Student: The target is a VCBS domain-containing protein from Betaproteobacteria, possibly just one domain of it: VITPHTQGDDKGQVKEDTVLSTQGKLDVSDADAGQAHFQTQSDTAGTYGKFSIDSDGHWRYDLNNNDPTIQALTEGETRTETFTVKSADGTTSTVTITIVGTNDTAVISTGAGQVKEDT

The binder starts as this nanobody: QVQLQESGGGSVQAGGSLRLSCVASGSIHSLNGMDWYRQAPGKQRELVAGIFGTDYTVYGDFVKGRFTISRDNAKNTVYLQMDSLKPEDTAVYYCAAFRRLRGGLFEVYWGHGTQVTVSS

Modelled complex:
Amino acid sequence: VITPHTQGDDKGQVKEDTVLSTQGKLDVSDADAGQAHFQTQSDTAGTYGKFSIDSDGHWRYDLNNNDPTIQALTEGETRTETFTVKSADGTTSTVTITIVGTNDTAVISTGAGQVKEDT
Amino acid sequence: QVQLQESGGGSVQAGGSLRLSCVASGSIHSLNGMDWYRQAPGKQRELVAGIFGTDYTVYGDFVKGRFTISRDNAKNTVYLQMDSLKPEDTAVYYCAAFRRLRGGLFEVYWGHGTQVTVSS
Repeated sequence: VITPHTQGDDKGQVKEDTVLSTQGKLDVSDADAGQAHFQTQSDTAGTYGKFSIDSDGHWRYDLNNNDPTIQALTEGETRTETFTVKSADGTTSTVTITIVGTNDTAVISTGAGQVKEDT
Repeated sequence: QVQLQESGGGSVQAGGSLRLSCVASGSIHSLNGMDWYRQAPGKQRELVAGIFGTDYTVYGDFVKGRFTISRDNAKNTVYLQMDSLKPEDTAVYYCAAFRRLRGGLFEVYWGHGTQVTVSS
């Protein structure tokens, strides 16, 4: 059985330009102690970043802050993505990442304006 | 309260090496990891290297084996060995530390940054 180490450790939040990584820990229990570990992942590609998890269940997500879709996010806009994790015996669970935009990339306030960008 | 102190930045010619250090102090007993980020003028802050869990490491794609992150837990210090430096590595390098909170939130602490300048 896979469970968050603390409540909410199956979720993470990053914020463009300011909080570029999030981390957590999942626990796995199994009657067979040799199967109470995770299949590792290293830099598993998501849509907006990369996910990693070690055999002890420590995971991290690293946002690609250069992603154009992410840079276009404004305050109040979000994106989500999920990653599947797997124990040694094949039990699965998910980690959900929320990506929050910031004012420093507002379409109106930076770079070419909306009119110039489309023309 | 956590304070992060970066050191080891400076100027070097292309092909050279530098070693950055970051020492954490304050309420550090519950920190979950420490990372290096960088930001060049006019560019977005990006991950250089992170170390978490039982010495699992991650690196930004641009690193391509040139940098190595390590830590000394007895000294609450994380290091970044930078070899084969290129002019495009010129940036302010920031140490970041994380404390996990409930609900998938966490506190992020940033150092003040140390300048690395690589001349051609």

Where does it sit?

Tutor: Against the target's strands and nearby loops. Structures and binding effects here are all computed rather than measured, so they may be mistaken. Numbering is sequential along each chain, not an antibody scheme.

Student: Binder T54, in CDR2, only grazes target D54 and D56. Does T54S sacrifice binding strength?

Tutor: No, predicted strength is preserved. Serine hydrogen-bonds to target D56, while binder R45 loses a backbone hydrogen bond to target N65. The starting design stays.

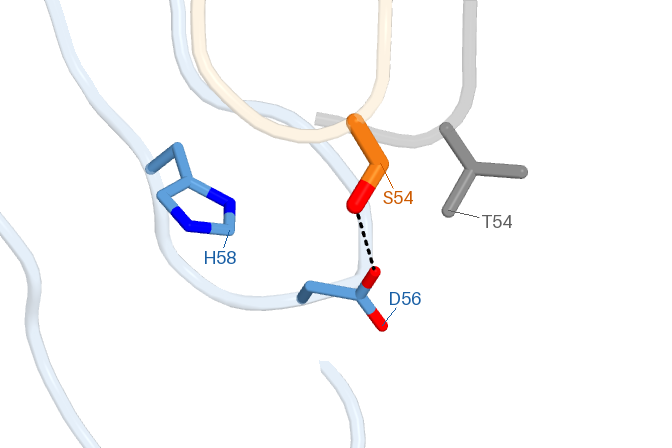
T54S near target D56 and H58, with the old side chain gray, the new orange and target residues blue. Throughout, dashed lines are the polar contacts of just the one model drawn; some don't hold up in repeat predictions, and the text doesn't count them.

Student: Binder F52, also in CDR2, rests against target Q23, H58, W59 and R60. Is F52A favourable or unfavourable?

Tutor: Unfavourable in the prediction, with no reliable pose. Alanine probably leaves this broad patch of strand uncovered. F52 stays.

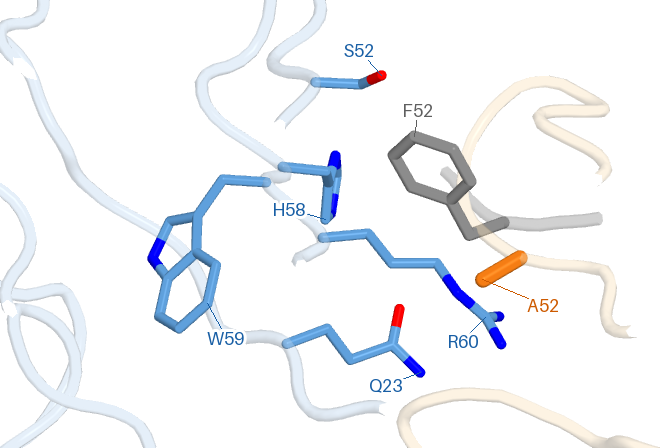
F52A with target Q23, S52, H58, W59 and R60.

Student: Binder G33, in CDR1, brushes target Q23. Is G33S expected to increase affinity?

Tutor: Yes, an increase is expected. Serine hydrogen-bonds to Q23, plausibly anchoring the loop where glycine offers no side chain. This candidate becomes the best design so far.

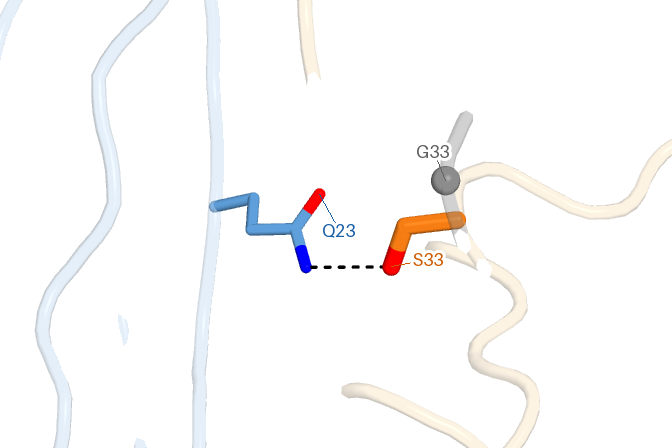
G33S beside target Q23.

Student: Binder R100, in CDR3, packs and forms a salt bridge with target D9, and hydrogen-bonds to the target backbone at G8 and Q23. Is binding lost with R100S?

Tutor: No, it's predicted to be preserved. Serine makes no lasting contact, but binder Y56, V58 and F98 gain packing against target T40, D43 and Q23 respectively, which may compensate. The change isn't kept.

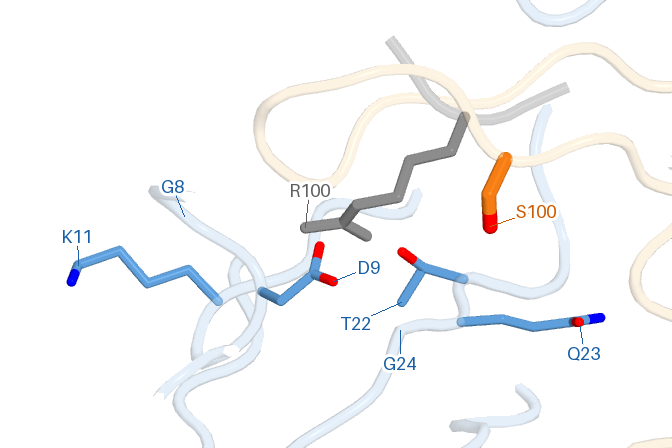
R100S with target G8, D9 and Q23.

Student: Binder D35, in CDR1, forms a salt bridge with target R60. Does D35Y sacrifice strength?

Tutor: Yes, a large loss is predicted, and no dependable pose emerges. Tyrosine removes the negative charge facing R60 and adds bulk; either could be responsible. D35 stays.

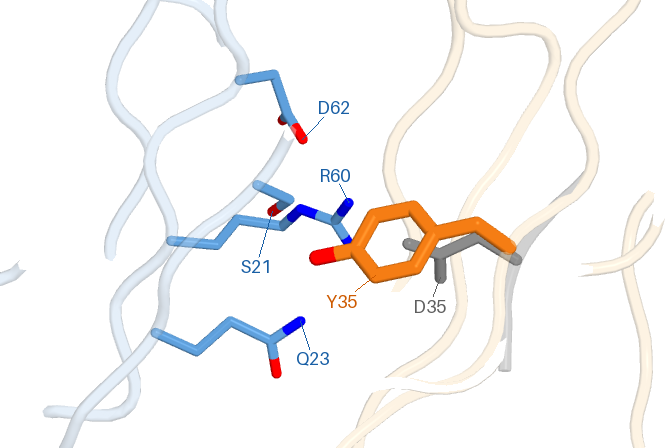
D35Y laid onto the earlier pose, near target R60 and D62.

Student: Binder V58, in CDR2, leans on that same R60. Is V58Y favourable or unfavourable?

Tutor: Strongly unfavourable, by prediction. The candidate can't be placed with confidence, perhaps because the ring is too large for this space. V58 stays.

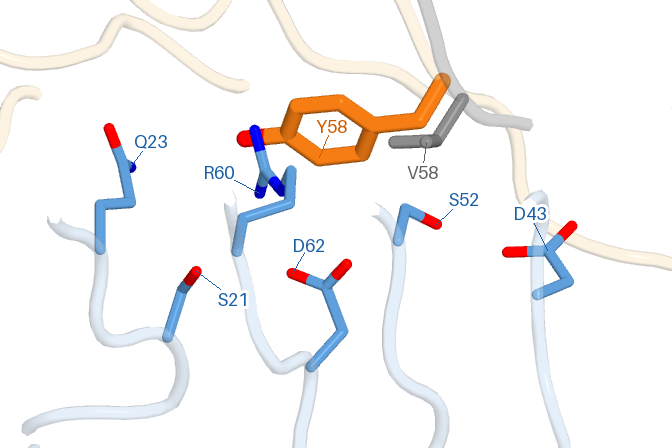
V58Y laid onto the earlier pose, near target D43, S52 and R60.

Student: Binder F106, in CDR3, lies against target T22 and Q23. Should F106N increase affinity?

Tutor: Yes, a gain is expected. Asparagine still packs against T22 and adds a hydrogen bond to it, so an amide seems to suit this polar strand better than a hydrophobic ring. F106N joins G33S.

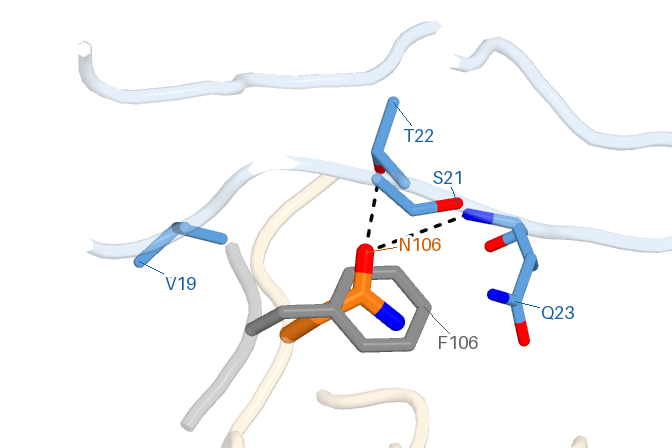
F106N with target T22 and Q23.

Student: Binder F98, in CDR3, covers target S21 and Q23. Is binding lost with F98S?

Tutor: No, modelled binding holds. Serine only skims Q23, but the pose shifts and binder V108 meets target V19. Either the ring contributes little or the shift compensates. The change isn't kept.

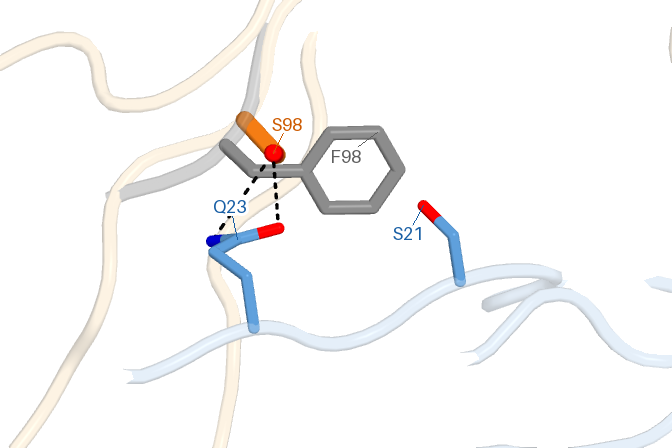
F98S with target S21 and Q23.

Student: Does F98Y, at that same contact with target S21 and Q23, sacrifice strength?

Tutor: No, predicted strength improves. Tyrosine keeps the packing and hydrogen-bonds to the backbone of target L20 and S21. Its ring probably holds a hydroxyl where serine cannot reach. F98Y is carried forward.

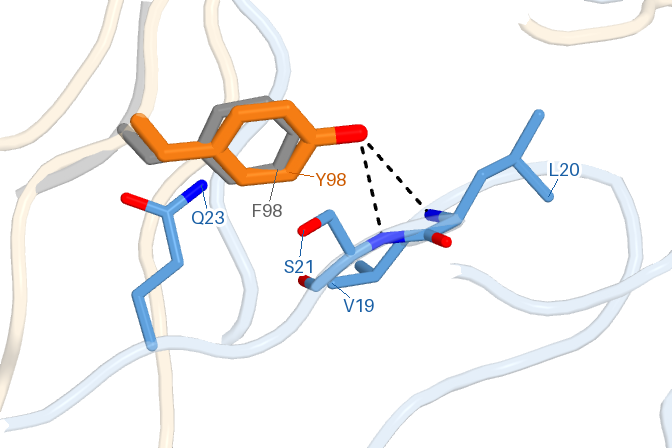
F98Y with target L20, S21 and Q23.

Student: Binder G104, in CDR3, shares a backbone-to-backbone hydrogen bond with target Q13. Is G104V favourable or unfavourable?

Tutor: Favourable, as computed. That bond survives, and valine adds packing against target K11 and G12. Its preference for an extended backbone may also help it lie along this strand. The best design so far now includes G104V.

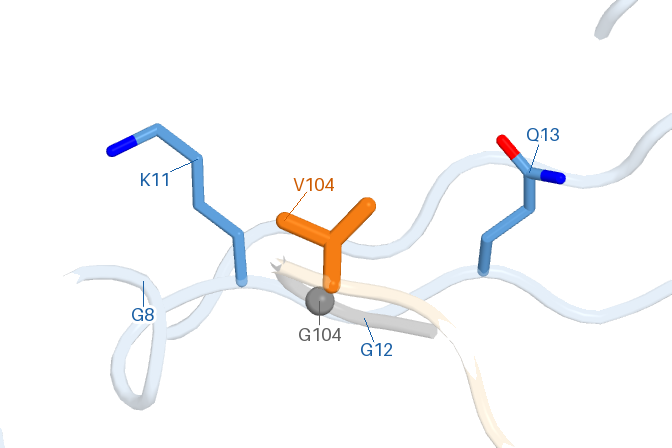
G104V with target K11, G12 and Q13.

Student: Binder G53, in CDR2, has only glancing contact with target D54 and H58. Is G53A expected to raise affinity?

Tutor: No; a large decrease is expected. Alanine finds no stable contact, and neighbouring binder T54 loses its hydrogen bonds to target D54 and D56. The loop may need a conformation that glycine adopts most easily. G53 stays.

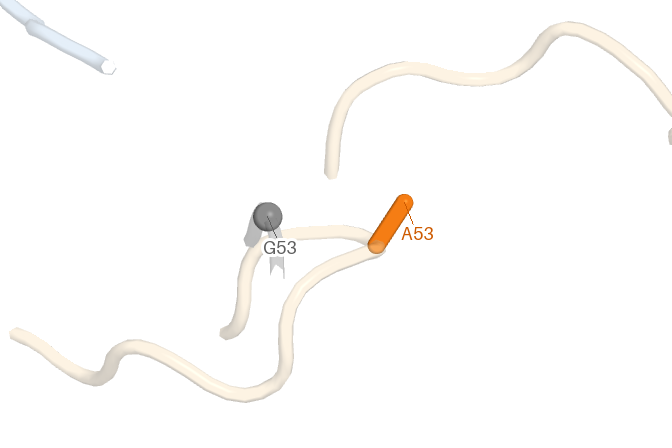
G53A, with the old binder laid onto the new pose and no target residue close enough to draw.

Student: Binder F52 now sits against target S52, H58, W59 and R60. Is binding lost with F52D?

Tutor: Yes, predicted binding declines sharply, leaving no trustworthy pose. Despite the nearby arginine, a carboxylate apparently cannot replace the ring's broad surface, consistent with the alanine result. F52 stays.

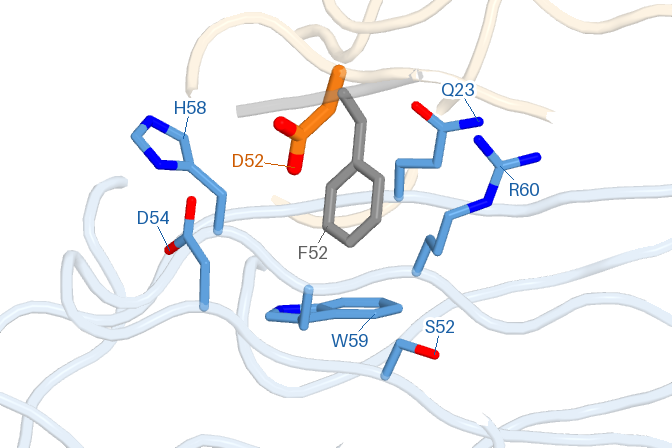
F52D laid onto the earlier pose, with target S52, H58, W59 and R60.

Student: Binder Y98 packs against target S21 and Q23 and bonds to the target backbone at L20 and S21. Does reverting it with Y98F sacrifice strength?

Tutor: Yes, a great deal in the prediction. The ring's packing remains, but those hydrogen bonds vanish, as does binder L105's contact with target Q13. Only the hydroxyl is removed, which points to its importance. Y98 stays.

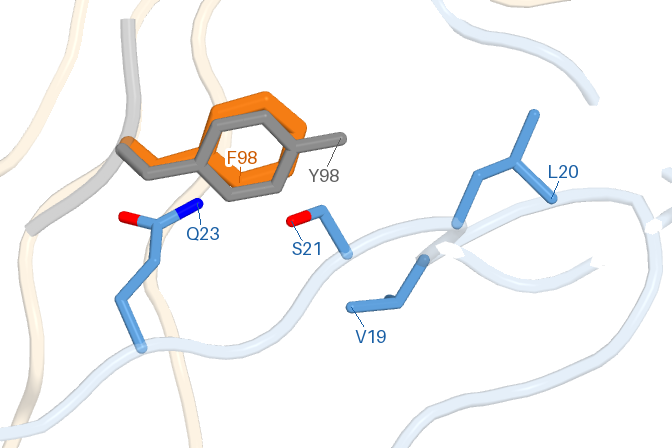
Y98F with target L20, S21 and Q23.

Student: Binder V58 still touches target R60. Is V58Q favourable or unfavourable?

Tutor: Predicted to be strongly unfavourable. Glutamine keeps that contact and adds hydrogen bonds to target D43 and S52, so the contacts don't explain the loss. Confining a longer, flexible side chain may be costly. V58 stays.

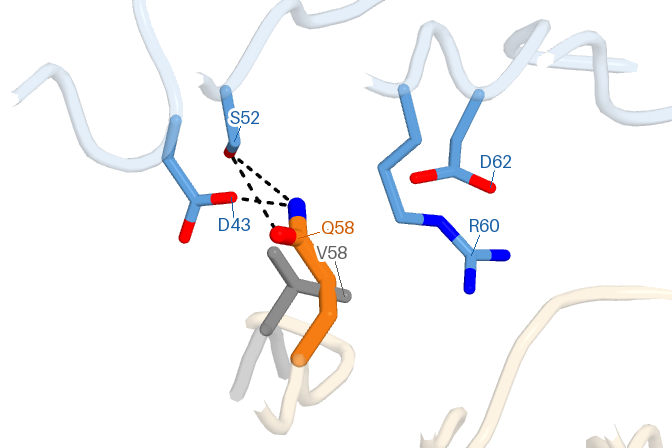
V58Q with target D43, S52 and R60.

Student: Binder G103, in CDR3, lightly touches the target loop at Q7, G8 and D9. Should G103R increase affinity?

Tutor: No; a decrease is expected. Arginine makes the same faint contacts, with no salt bridge to D9. It may cost glycine's flexibility for nothing in return. G103 stays.

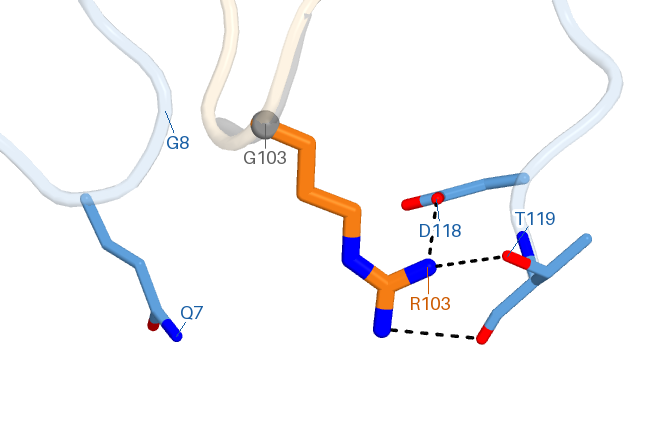
G103R with target Q7, G8, D118 and T119.

Student: Is binding lost with Y98M, replacing the tyrosine that meets target L20, S21 and Q23?

Tutor: Yes, computed binding declines. Methionine packs against S21 and Q23 but makes neither backbone hydrogen bond, again suggesting that packing alone cannot match tyrosine. Y98 stays.

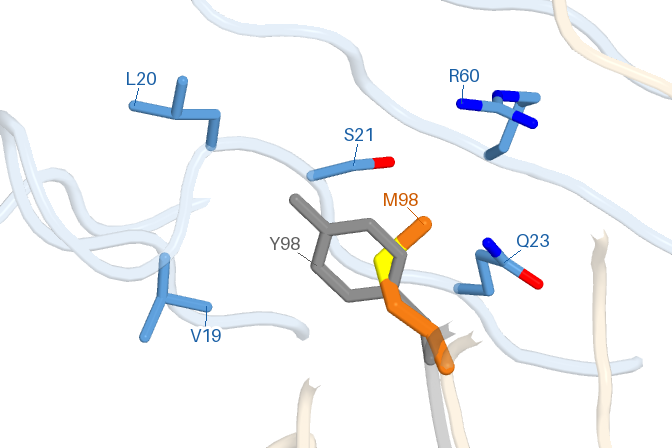
Y98M with target L20, S21 and Q23.

Student: Binder N106 packs against and hydrogen-bonds to target T22. Does N106V sacrifice strength?

Tutor: Yes, predicted strength falls. Valine touches target V19 and T22 without that bond. Binder Y98 and V104 also lose their bonds to the backbone of target L20 and Q13 respectively, so asparagine may help position CDR3. N106 stays.

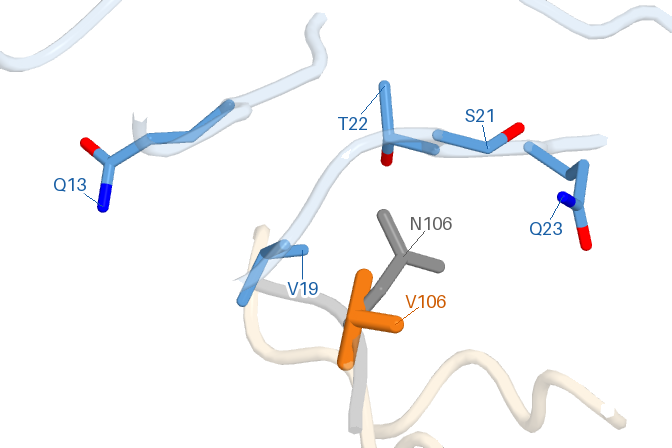
N106V with target Q13, V19 and T22.

Student: Back at binder V58, against target R60, is V58T favourable or unfavourable?

Tutor: Neither; it looks neutral in the prediction. Threonine keeps the packing and hydrogen-bonds to target D43 and K50, while binder D61 loses its salt bridge to K50. Unlike glutamine and tyrosine, threonine has valine's shape, which probably explains the tolerance. The change isn't kept.

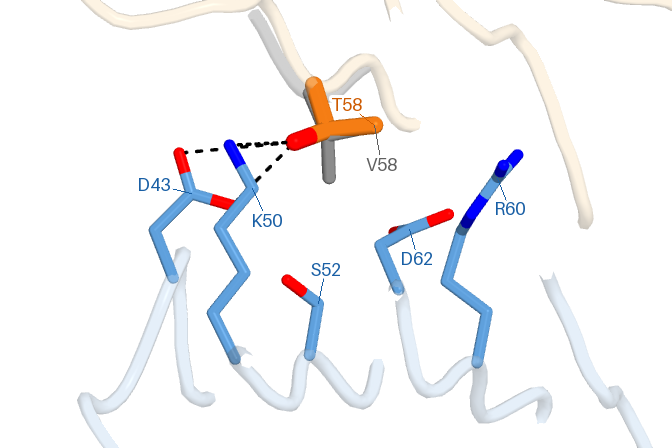
V58T with target D43, K50 and R60.

Student: Which design comes out best overall?

Tutor: G33S+F98Y+G104V+F106N. It is predicted to bind far better than the start, with moderate confidence in its modelled interface. Its sequence is: QVQLQESGGGSVQAGGSLRLSCVASGSIHSLNSMDWYRQAPGKQRELVAGIFGTDYTVYGDFVKGRFTISRDNAKNTVYLQMDSLKPEDTAVYYCAAYRRLRGVLNEVYWGHGTQVTVSS

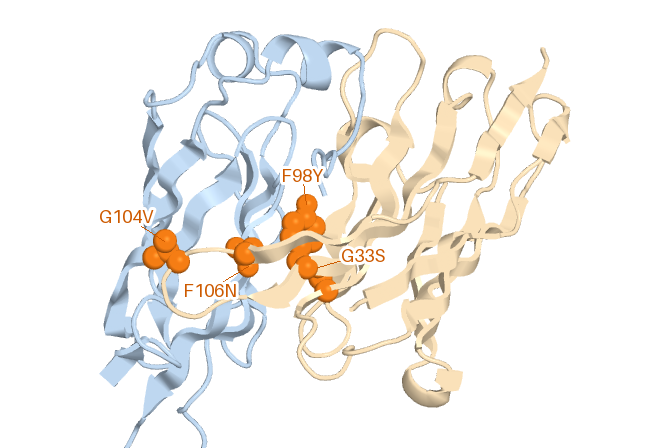
The final complex, with the target pale blue, the binder pale orange and the changed side chains as orange spheres.

Student: What does this target want from a binder?

Tutor: The predictions favour hydrogen-bonding partners along target L20 to Q23: serine at binder position 33, tyrosine at 98 and asparagine at 106. They also favour valine at 104, lying along target K11 to Q13. Around target R60, they prefer the binder's acidic D35, aromatic F52 and a small branched residue, valine or threonine, at 58. Binder T54 and R100 each tolerate serine.

They argue against small replacements for binder F52, tyrosine at 35, longer side chains at 58, hydrophobic ones at 106 and losing the Y98 hydroxyl. On the changes tried, the glycines at 53 and 103 are best left alone. Extra hydrogen bonds seem to help only when the side chain carrying them also fits.